Engineer: How does a small helical protein grip a surface where acids and bases alternate with nonpolar and aromatic side chains? Covering the oily parts means accommodating the charges beside them. Our target is a HEPN domain-containing protein from Rhodospirillales.

Target sequence: MSGPDEQDIIQWQDALRWLERAMDDLRAVRVLLRDGITMQAAFHLQQAIEKSLKALLVVARQDVRKTHDLNTLADLARRHWPALVASPFALSYVSRWYIISRYPGDDDIGPTAAEVQAALPEVEALFSTVIDQAPAAVAPEAESIRQGGR

Starting binder: SPPPTAEEIIEEGEEAYEEVPLEEILRFQIDLLERASELGVEDIEEVADGAFRLEMRLEEASEEGVEIDEEDVKAFLRLNMRLLRQIEQ

Backbone model:
């Protein structure tokens, strides 16, 4: 008869779908930055964070909210993963990258390539931290997702 | 059965979009951009702009609770077909 460990594996299988998409976003960031397409890279970097946080909400058995606000998602995830948000980077600023990139032509100053480049390793570290939480039963698949970015 | 190749997605989508999941099409475009960037294809910015516009329209449609305009998907697929032909042999 299945128990809590089986349910945790089911949650992780679902969470890995989010993490696979987050890795796709990280790949897009690298390509777009290399080719000088900064606003689209910023959009994908915000999406990688959003999806990594949503994967944690799935693991925590919380509803995945339809929001792009990184602070809201991080607050919910922090209830179960308090060490996750020890990072000092400014989620409020990066959270706005979704809006700024979506509505170009505003007088808002979007992120520079240097800002997106500087944020990328921190987002990769968040992604890796989430992957590292995967239980043994799904760890090979989680590692394959991490490596599939190649 | 194996997942469709990039060429199959583009060709099938141009003629019969309803048979290819939109999610697969969007994930494919990231693979295509990587190949194009590695090969130095001149049209990469135009294709990236097209993919970005499609993603934005998908978000708008989802927020409004409506289906995406089929012509937007077809325009995106035509851009990717052009890029694929430039990547090829």
């Amino acid at each position: 008869m299945s128990g809590p460990d089986e349910q945790d594996i089911i949650q992780w299988q679902d969470a890995l779908r989010w993490l696979e998409r987050a890795m796709d976003d990280l790949r897009a960031v690298r390509v777009l930055l290399r080719d000088g397409i900064t606003m689209q890279a910023a959009f994908h970097l915000q999406q990688a964070i959003e999806k990594s946080l949503k994967a944690l909400l799935v693991v925590a058995r919380q509803d995945v909210r339809k929001t792009h606000d990184l602070n809201t998602l991080a607050d919910l995830a922090r209830r179960h993963w308090p060490a996750l948000v020890a990072s000092p980077f400014a989620l409020s600023y990066v959270s706005r990258w979704y809006i700024i990139s979506r509505y170009p032509g505003d007088d808002d100053i979007g992120p520079t390539a240097a800002e997106v480049q500087a944020a990328l390793p921190e987002v990769e570290a968040l992604f890796s931290t989430v992957i590292d939480q995967a239980p043994a039963a799904v760890a090979p698949e989680a590692e394959s997702i991490r490596q599939g970015g190649r | 059965s194996p997942p469709p190749t990039a060429e199959e997605i583009i060709e099938e989508g141009e003629e019969a979009y309803e048979e290819v999941p939109l999610e697969e099409i969007l994930r494919f475009q990231i693979d295509l951009l990587e190949r194009a960037s590695e090969l130095g294809v001149e049209d990469i910015e135009e294709v990236a702009d097209g993919a970005f516009r499609l993603e934005m329209r998908l978000e708008e449609a989802s927020e409004e609770g409506v289906e995406i305009d089929e012509e937007d998907v077809k325009a995106f697929l035509r851009l990717n077909m052009r890029l694929l032909r430039q990547i090829e042999q």

Analyst: Both the complexes and the binding outcomes are computed, not measured. The binder's second helix lies along the target's Arg21, Asp24, Arg27 and Val31, while its third crosses the target's Ile37, Gln40 and Phe43.

Engineer: What does S37E+I44P do?

Analyst: It is predicted to impair binding severely. Binder Ser37 hydrogen-bonds to the target's Arg34 and Asp35, and binder Ile44 rests against that aspartate. The candidate has no reliable placement. Glutamate could repel the aspartate and proline could disturb the third helix, but their effects can't be separated.

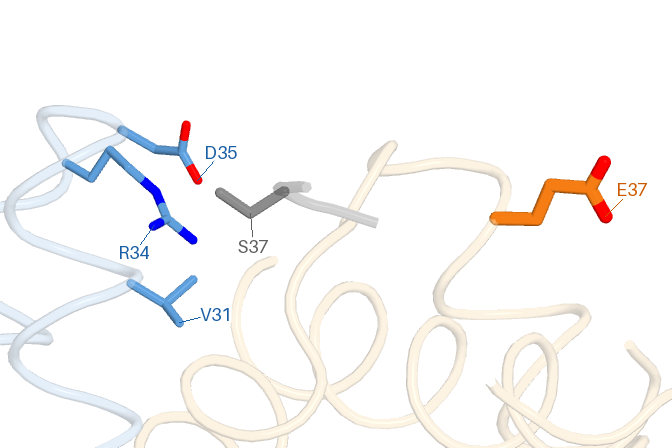
S37E, overlaid on the earlier pose near target Val31, Arg34 and Asp35, with the old side chain gray, the new one orange and target residues blue. These views use one predicted model apiece and draw its polar contacts as dashes; a bond that most other predictions lack is treated as absent in the text.

Engineer: And E45Q+S62E, in the third helix?

Analyst: Predicted binding is improved, making this the parent. Binder Gln45 lies against target Ile37, as the glutamate does, while binder Glu62 grazes target Lys66, where serine has no lasting contact. Removing a charge beside a nonpolar residue may help, as may adding an acid near lysine.

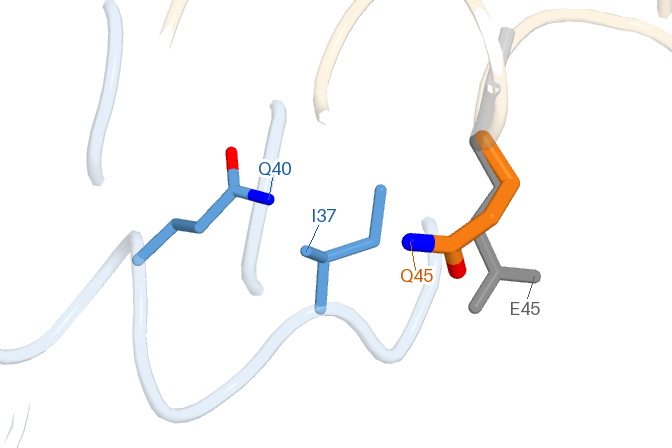
E45Q with target Ile37 and Gln40.

Engineer: What about D43V, in the loop between those helices?

Analyst: This is expected to be a weaker binder. Unlike the aspartate, the valine reaches target Ile37, but binder Gln45 loses that contact and binder Glu63 loses its salt bridge to target Arg102. The gains apparently don't cover the losses.

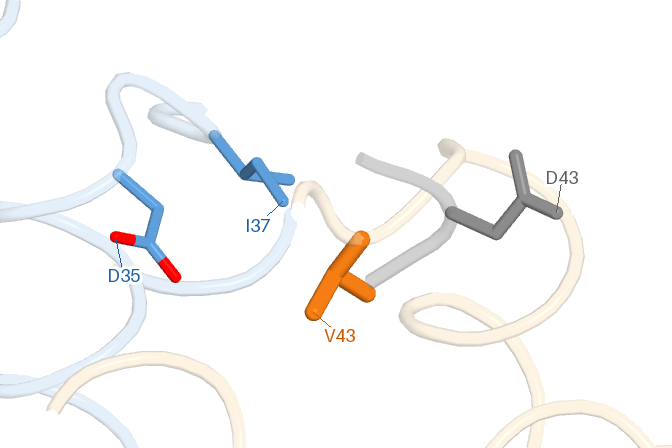
D43V near target Asp35 and Ile37, with the old binder overlaid on the new pose.

Engineer: How does I44A+M56Q+E63P fare?

Analyst: Predicted binding is much weaker, and no dependable complex emerges. All three original side chains touch the target: Ile44 meets its Asp35, Met56 its Phe43 and Arg102, and Glu63 that same arginine. Lost packing, lost charge pairing or a helical proline could each be responsible.

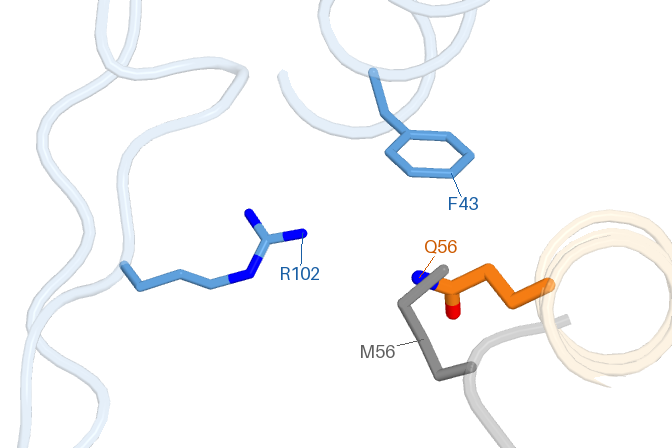
M56Q with target Phe43 and Arg102.

Engineer: Take E23D+Q29Y+D49Q next.

Analyst: The combination is predicted to be advantageous and becomes the parent. Binder Asp23 forms a salt bridge with target Arg21, which the longer glutamate only brushes. Binder Gln49 gives up the aspartate's hydrogen bond to target Gln40, and binder Tyr29 has no stable partner here. Binder Leu33 also settles against the target's Val31 and Leu32. No single swap can claim the gain.

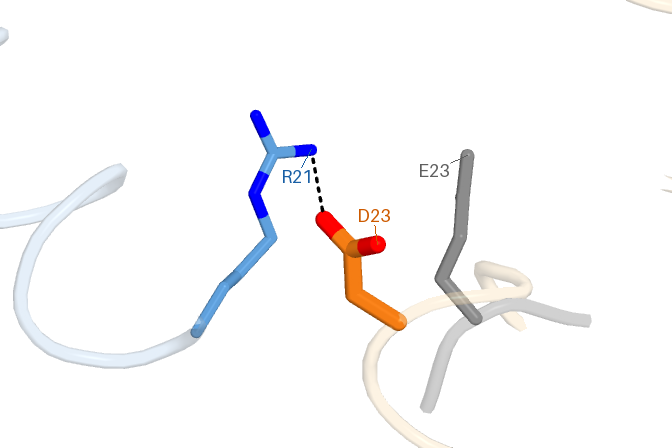
E23D with target Arg21.

Engineer: What does D43V do on this parent?

Analyst: It is predicted to be highly damaging. Neither side chain holds a target contact, though binder Asp23 loses packing against target Arg21 and binder Gln45 loses a hydrogen bond to the backbone of target Asp35. The effect looks indirect, perhaps through the loop's shape.

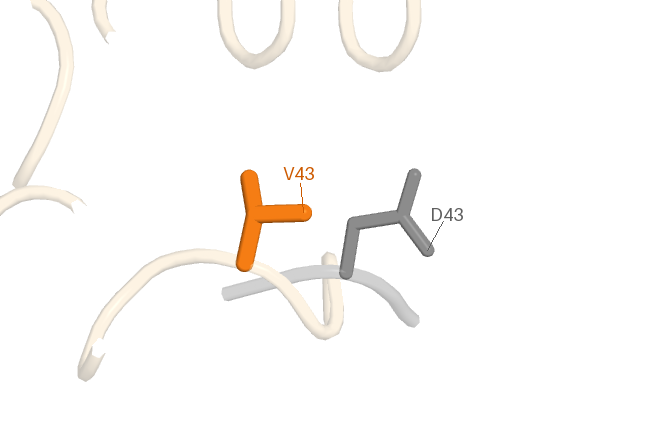
D43V, with no target residue near enough to draw.

Engineer: And E34Q, in the second helix?

Analyst: Predicted binding is sharply reduced. Binder Glu34 forms a salt bridge with target Arg27. Glutamine still hydrogen-bonds to that arginine and touches target Val31, but the binder shifts and loses packing elsewhere. Since the two side chains are similar in shape, the negative charge probably matters.

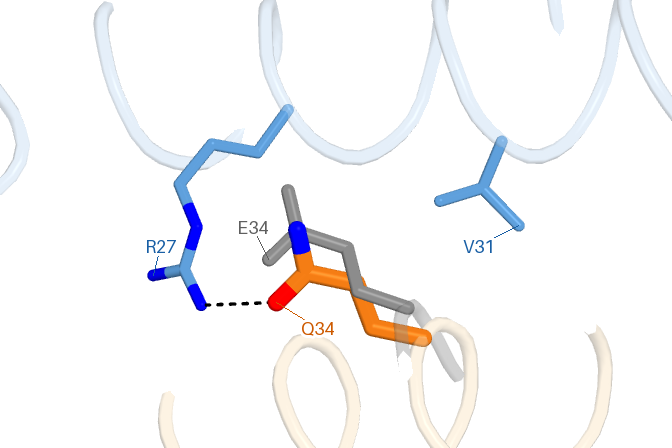
E34Q with target Arg27 and Val31.

Engineer: What happens with R27E+S37R+A61E?

Analyst: Expect a far weaker binder, with no credible pose. The binder's Arg27 pairs with target Asp24, so reversing its charge would put acid against acid. Arginine replacing binder Ser37, which hydrogen-bonds to target Asp35, could crowd target Arg34. Binder Ala61 has no persistent contact. The charge reversal is a plausible culprit, but it isn't isolated.

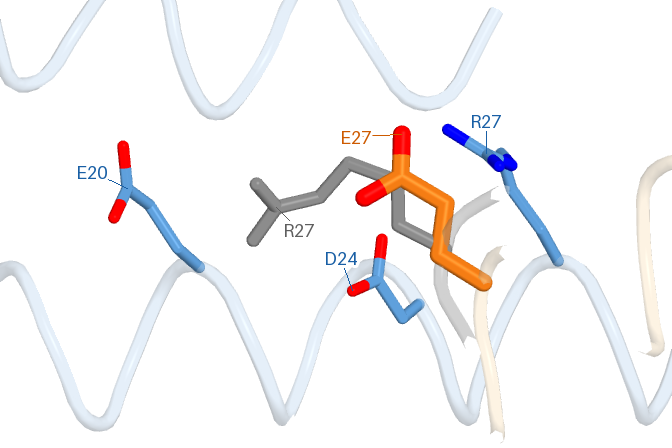
R27E with target Glu20, Asp24 and Arg27.

Engineer: How about D31E?

Analyst: Predicted binding is essentially unchanged, so the parent stays. Binder Asp31 has a salt bridge to target Arg27, which glutamate merely skims. That bridge seems less important than the one from binder Glu34.

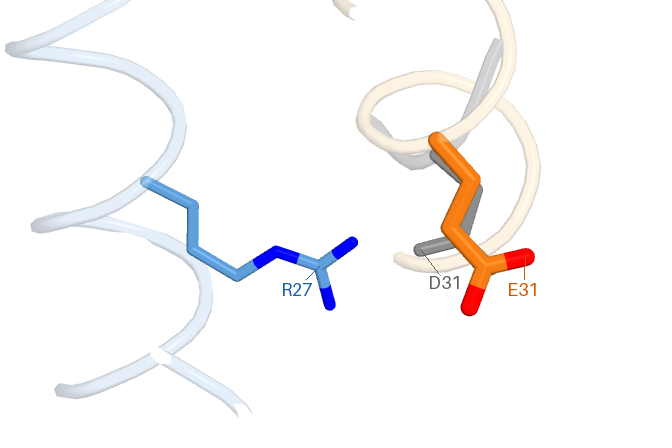
D31E with target Arg27.

Engineer: And L33R+E60D?

Analyst: The pair is predicted to impair binding greatly, leaving the placement uncertain. Binder Leu33 covers the target's Val31 and Leu32, a nonpolar patch that would poorly suit a long, charged arginine. Binder Glu60 hardly reaches target Arg102, so I suspect the leucine's loss more.

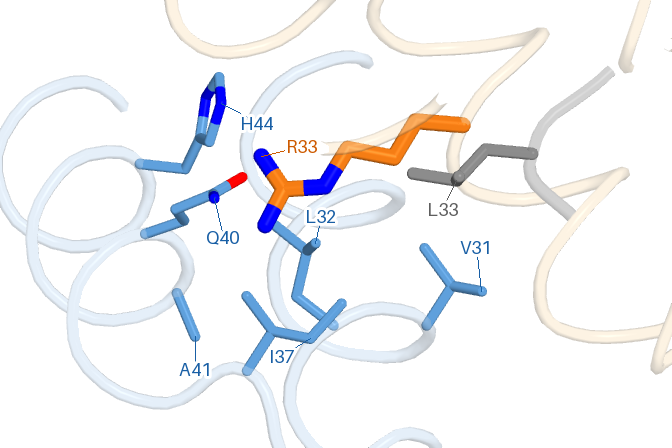
L33R, overlaid on the earlier pose near target Val31, Leu32, Ile37 and His44.

Engineer: What does F52Q do in the third helix?

Analyst: Predicted binding is stronger, and this becomes the parent. The phenylalanine sits against the target's Gln40, Phe43 and Ser101. Glutamine keeps the Phe43 contact and adds hydrogen bonds to target Gln40 and the backbone of target Tyr98. The pose shifts: binder Tyr29 now engages target His44, and binder Leu33 moves to target Ala28. A slimmer, flexible side chain may let the helices seat better.

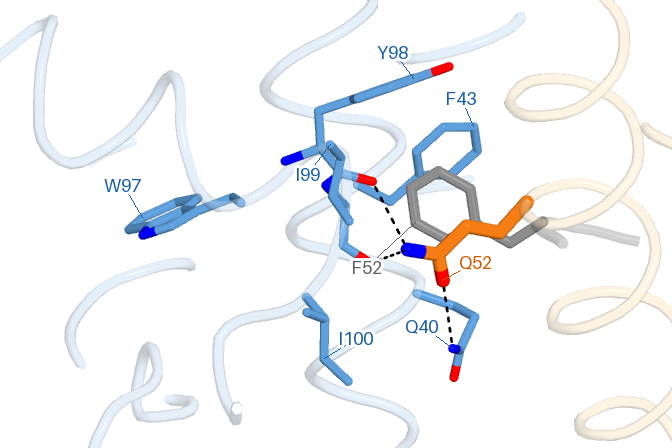
F52Q near target Gln40, Phe43 and Tyr98, with the old binder overlaid on the new pose.

Engineer: Then L26N+Q52M?

Analyst: It is predicted to be tolerated, with no clear gain, so binder Gln52 stays. Methionine keeps the contact with target Phe43 but neither hydrogen bond. Binder position 26 remains marginal, brushing target Asp24 instead of target Arg21. Unless the asparagine compensates, those hydrogen bonds are dispensable, and an unbranched shape may count for more.

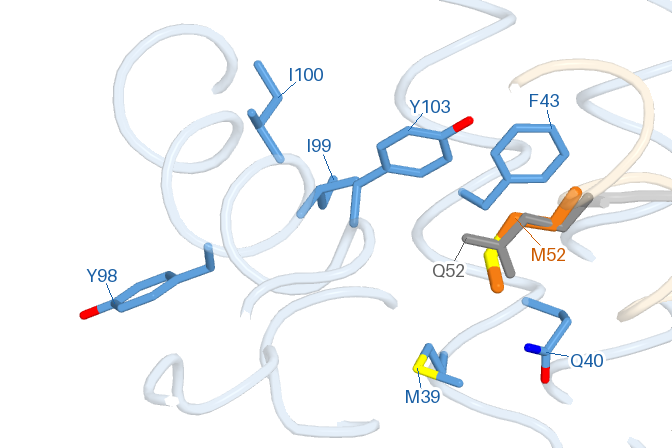
Q52M with target Gln40, Phe43 and Tyr98.

Engineer: What about Y29L+Q52W?

Analyst: Predicted binding is greatly reduced. Leucine loses the tyrosine's hydrogen bond and packing with target His44. Tryptophan leaves target Phe43 for the target's Ala28, Leu32, Ile37 and Gln40, and the binder moves. Either the missing tyrosine or the added bulk could explain it.

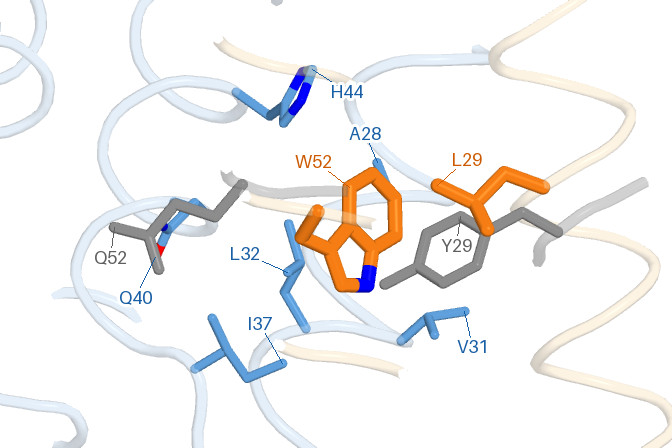
Q52W and Y29L near target Leu32, Ile37, Gln40 and His44, with the old binder overlaid on the new pose.

Engineer: And E34F+Q52V?

Analyst: This is expected to be a much weaker binder. Phenylalanine retains contact with target Val31 but drops the salt bridge to target Arg27. Valine touches target Phe43 without glutamine's hydrogen bonds. The lost acid could suffice, judging by E34Q, though valine's branched shape may contribute.

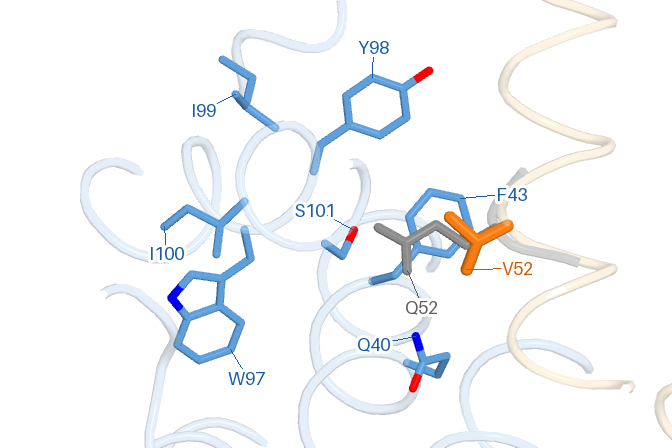
Q52V with target Gln40, Phe43 and Tyr98.

Engineer: How does A51S+Q52L compare?

Analyst: It is predicted to be very damaging. Binder Ser51 edges up to target His44, which the alanine doesn't engage, and binder Tyr29 loses its hold on that histidine. Leucine keeps only the target Phe43 contact. So does methionine, with no net penalty in its candidate, which points toward branching or the serine.

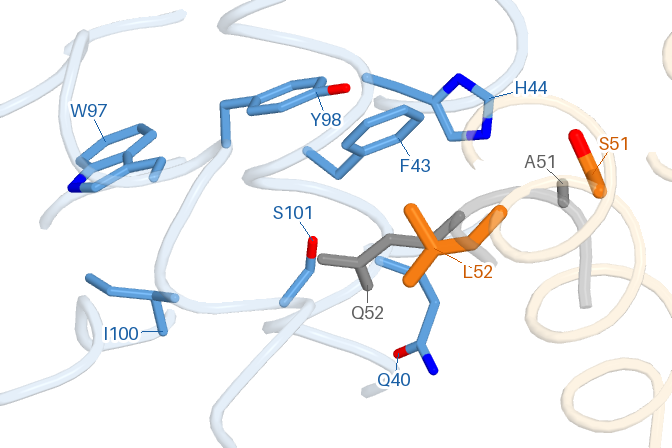
Q52L and A51S with target Gln40, Phe43 and His44.

Engineer: What do you make of D31E+S37D+Q52F?

Analyst: Predicted binding is weaker. Binder Glu31 again loosens the link to target Arg27. Binder Asp37 turns serine's hydrogen bond with target Arg34 into a salt bridge, but sits near the like charge of target Asp35. Phenylalanine meets the target's Phe43, Ser101 and Arg102 without glutamine's hydrogen bonds, undoing a favorable swap.

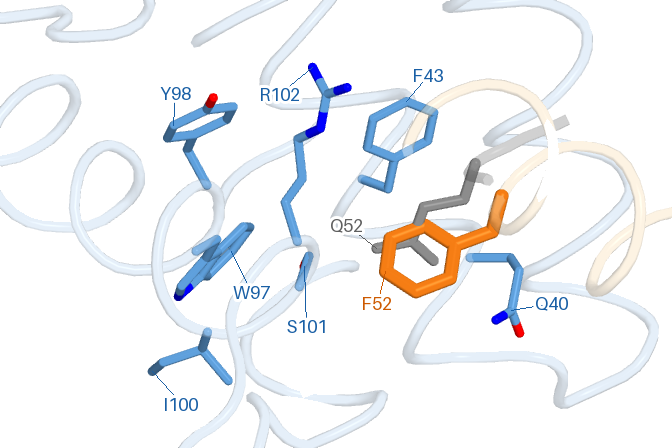
Q52F with target Gln40, Phe43, Ser101 and Arg102.

Engineer: And I30V+E34M?

Analyst: Predicted binding is reduced. Valine, like isoleucine, lies against the target's Asp24 and Arg27. Methionine preserves packing with the target's Arg27 and Val31 but cannot form a salt bridge, again suggesting that binder position 34 needs its charge.

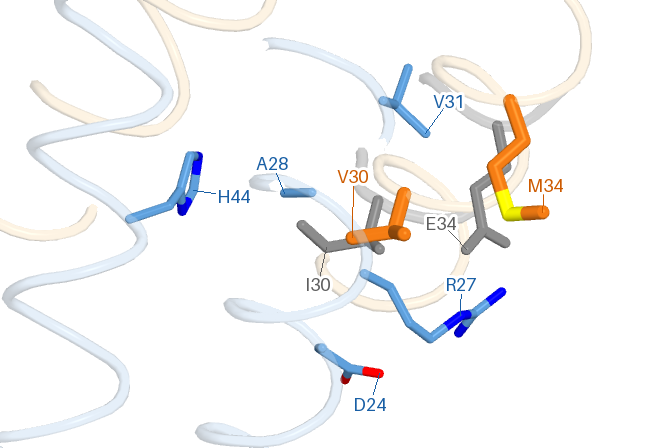
I30V and E34M with target Asp24, Arg27 and Val31.

Engineer: What about D31E+S37D+Q52S?

Analyst: It is predicted to impair binding. Binder Ser52 keeps the hydrogen bond to target Gln40 and the contact with target Phe43, but misses the backbone of target Tyr98. Binder Glu31 only skims target Arg27, and binder Asp37 again lies between the target's Arg34 and Asp35. Since D31E alone is neutral on an earlier parent, S37D is a shared suspect, though the serine may also cost something.

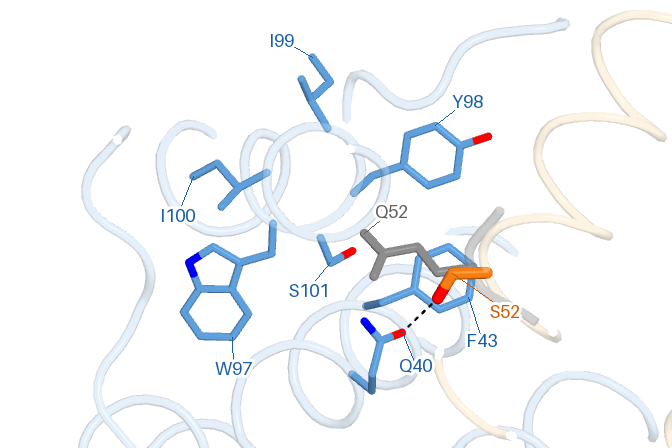
Q52S with target Gln40, Phe43 and Tyr98.

Engineer: Which design comes out best?

Analyst: The one carrying E23D+Q29Y+E45Q+D49Q+F52Q+S62E. Its modeled interface is confident, and its predicted binding is far stronger than the starting binder's.

Final binder: SPPPTAEEIIEEGEEAYEEVPLDEILRFYIDLLERASELGVEDIQEVAQGAQRLEMRLEEAEEEGVEIDEEDVKAFLRLNMRLLRQIEQ

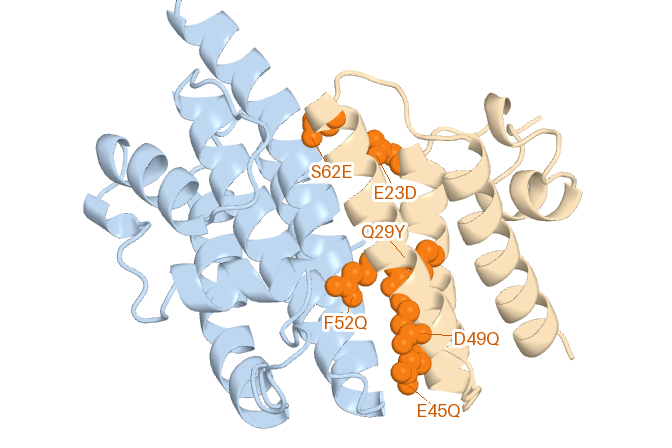
The final complex, with the target pale blue, the binder pale orange and side chains that differ from the start as orange spheres.

Engineer: So what does this target want?

Analyst: On the binder's second helix, the predictions favor matched charges: Arg27 facing the target's Glu20 and Asp24, and above all Glu34 facing the target's Arg27, with either acid acceptable at binder position 31. They also favor binder Tyr29 against target His44, nonpolar side chains at binder positions 30 and 33, and a small, neutral binder Ser37 beside target Arg34, although these are only varied in combinations.

On the third helix, they favor a slender side chain at binder position 52, with glutamine bridging the target's Gln40, Phe43 and Tyr98 and methionine a possible alternative. Binder Ile44 and Gln45 cover target Ile37, while binder Met56 and Glu59 meet target Tyr98.

The predictions argue against neutralizing binder Glu34 or putting valine at binder position 43. Less certainly, they warn against helical prolines, acids near the target's acids, charge at binder position 33, and bulky or branched side chains at binder position 52.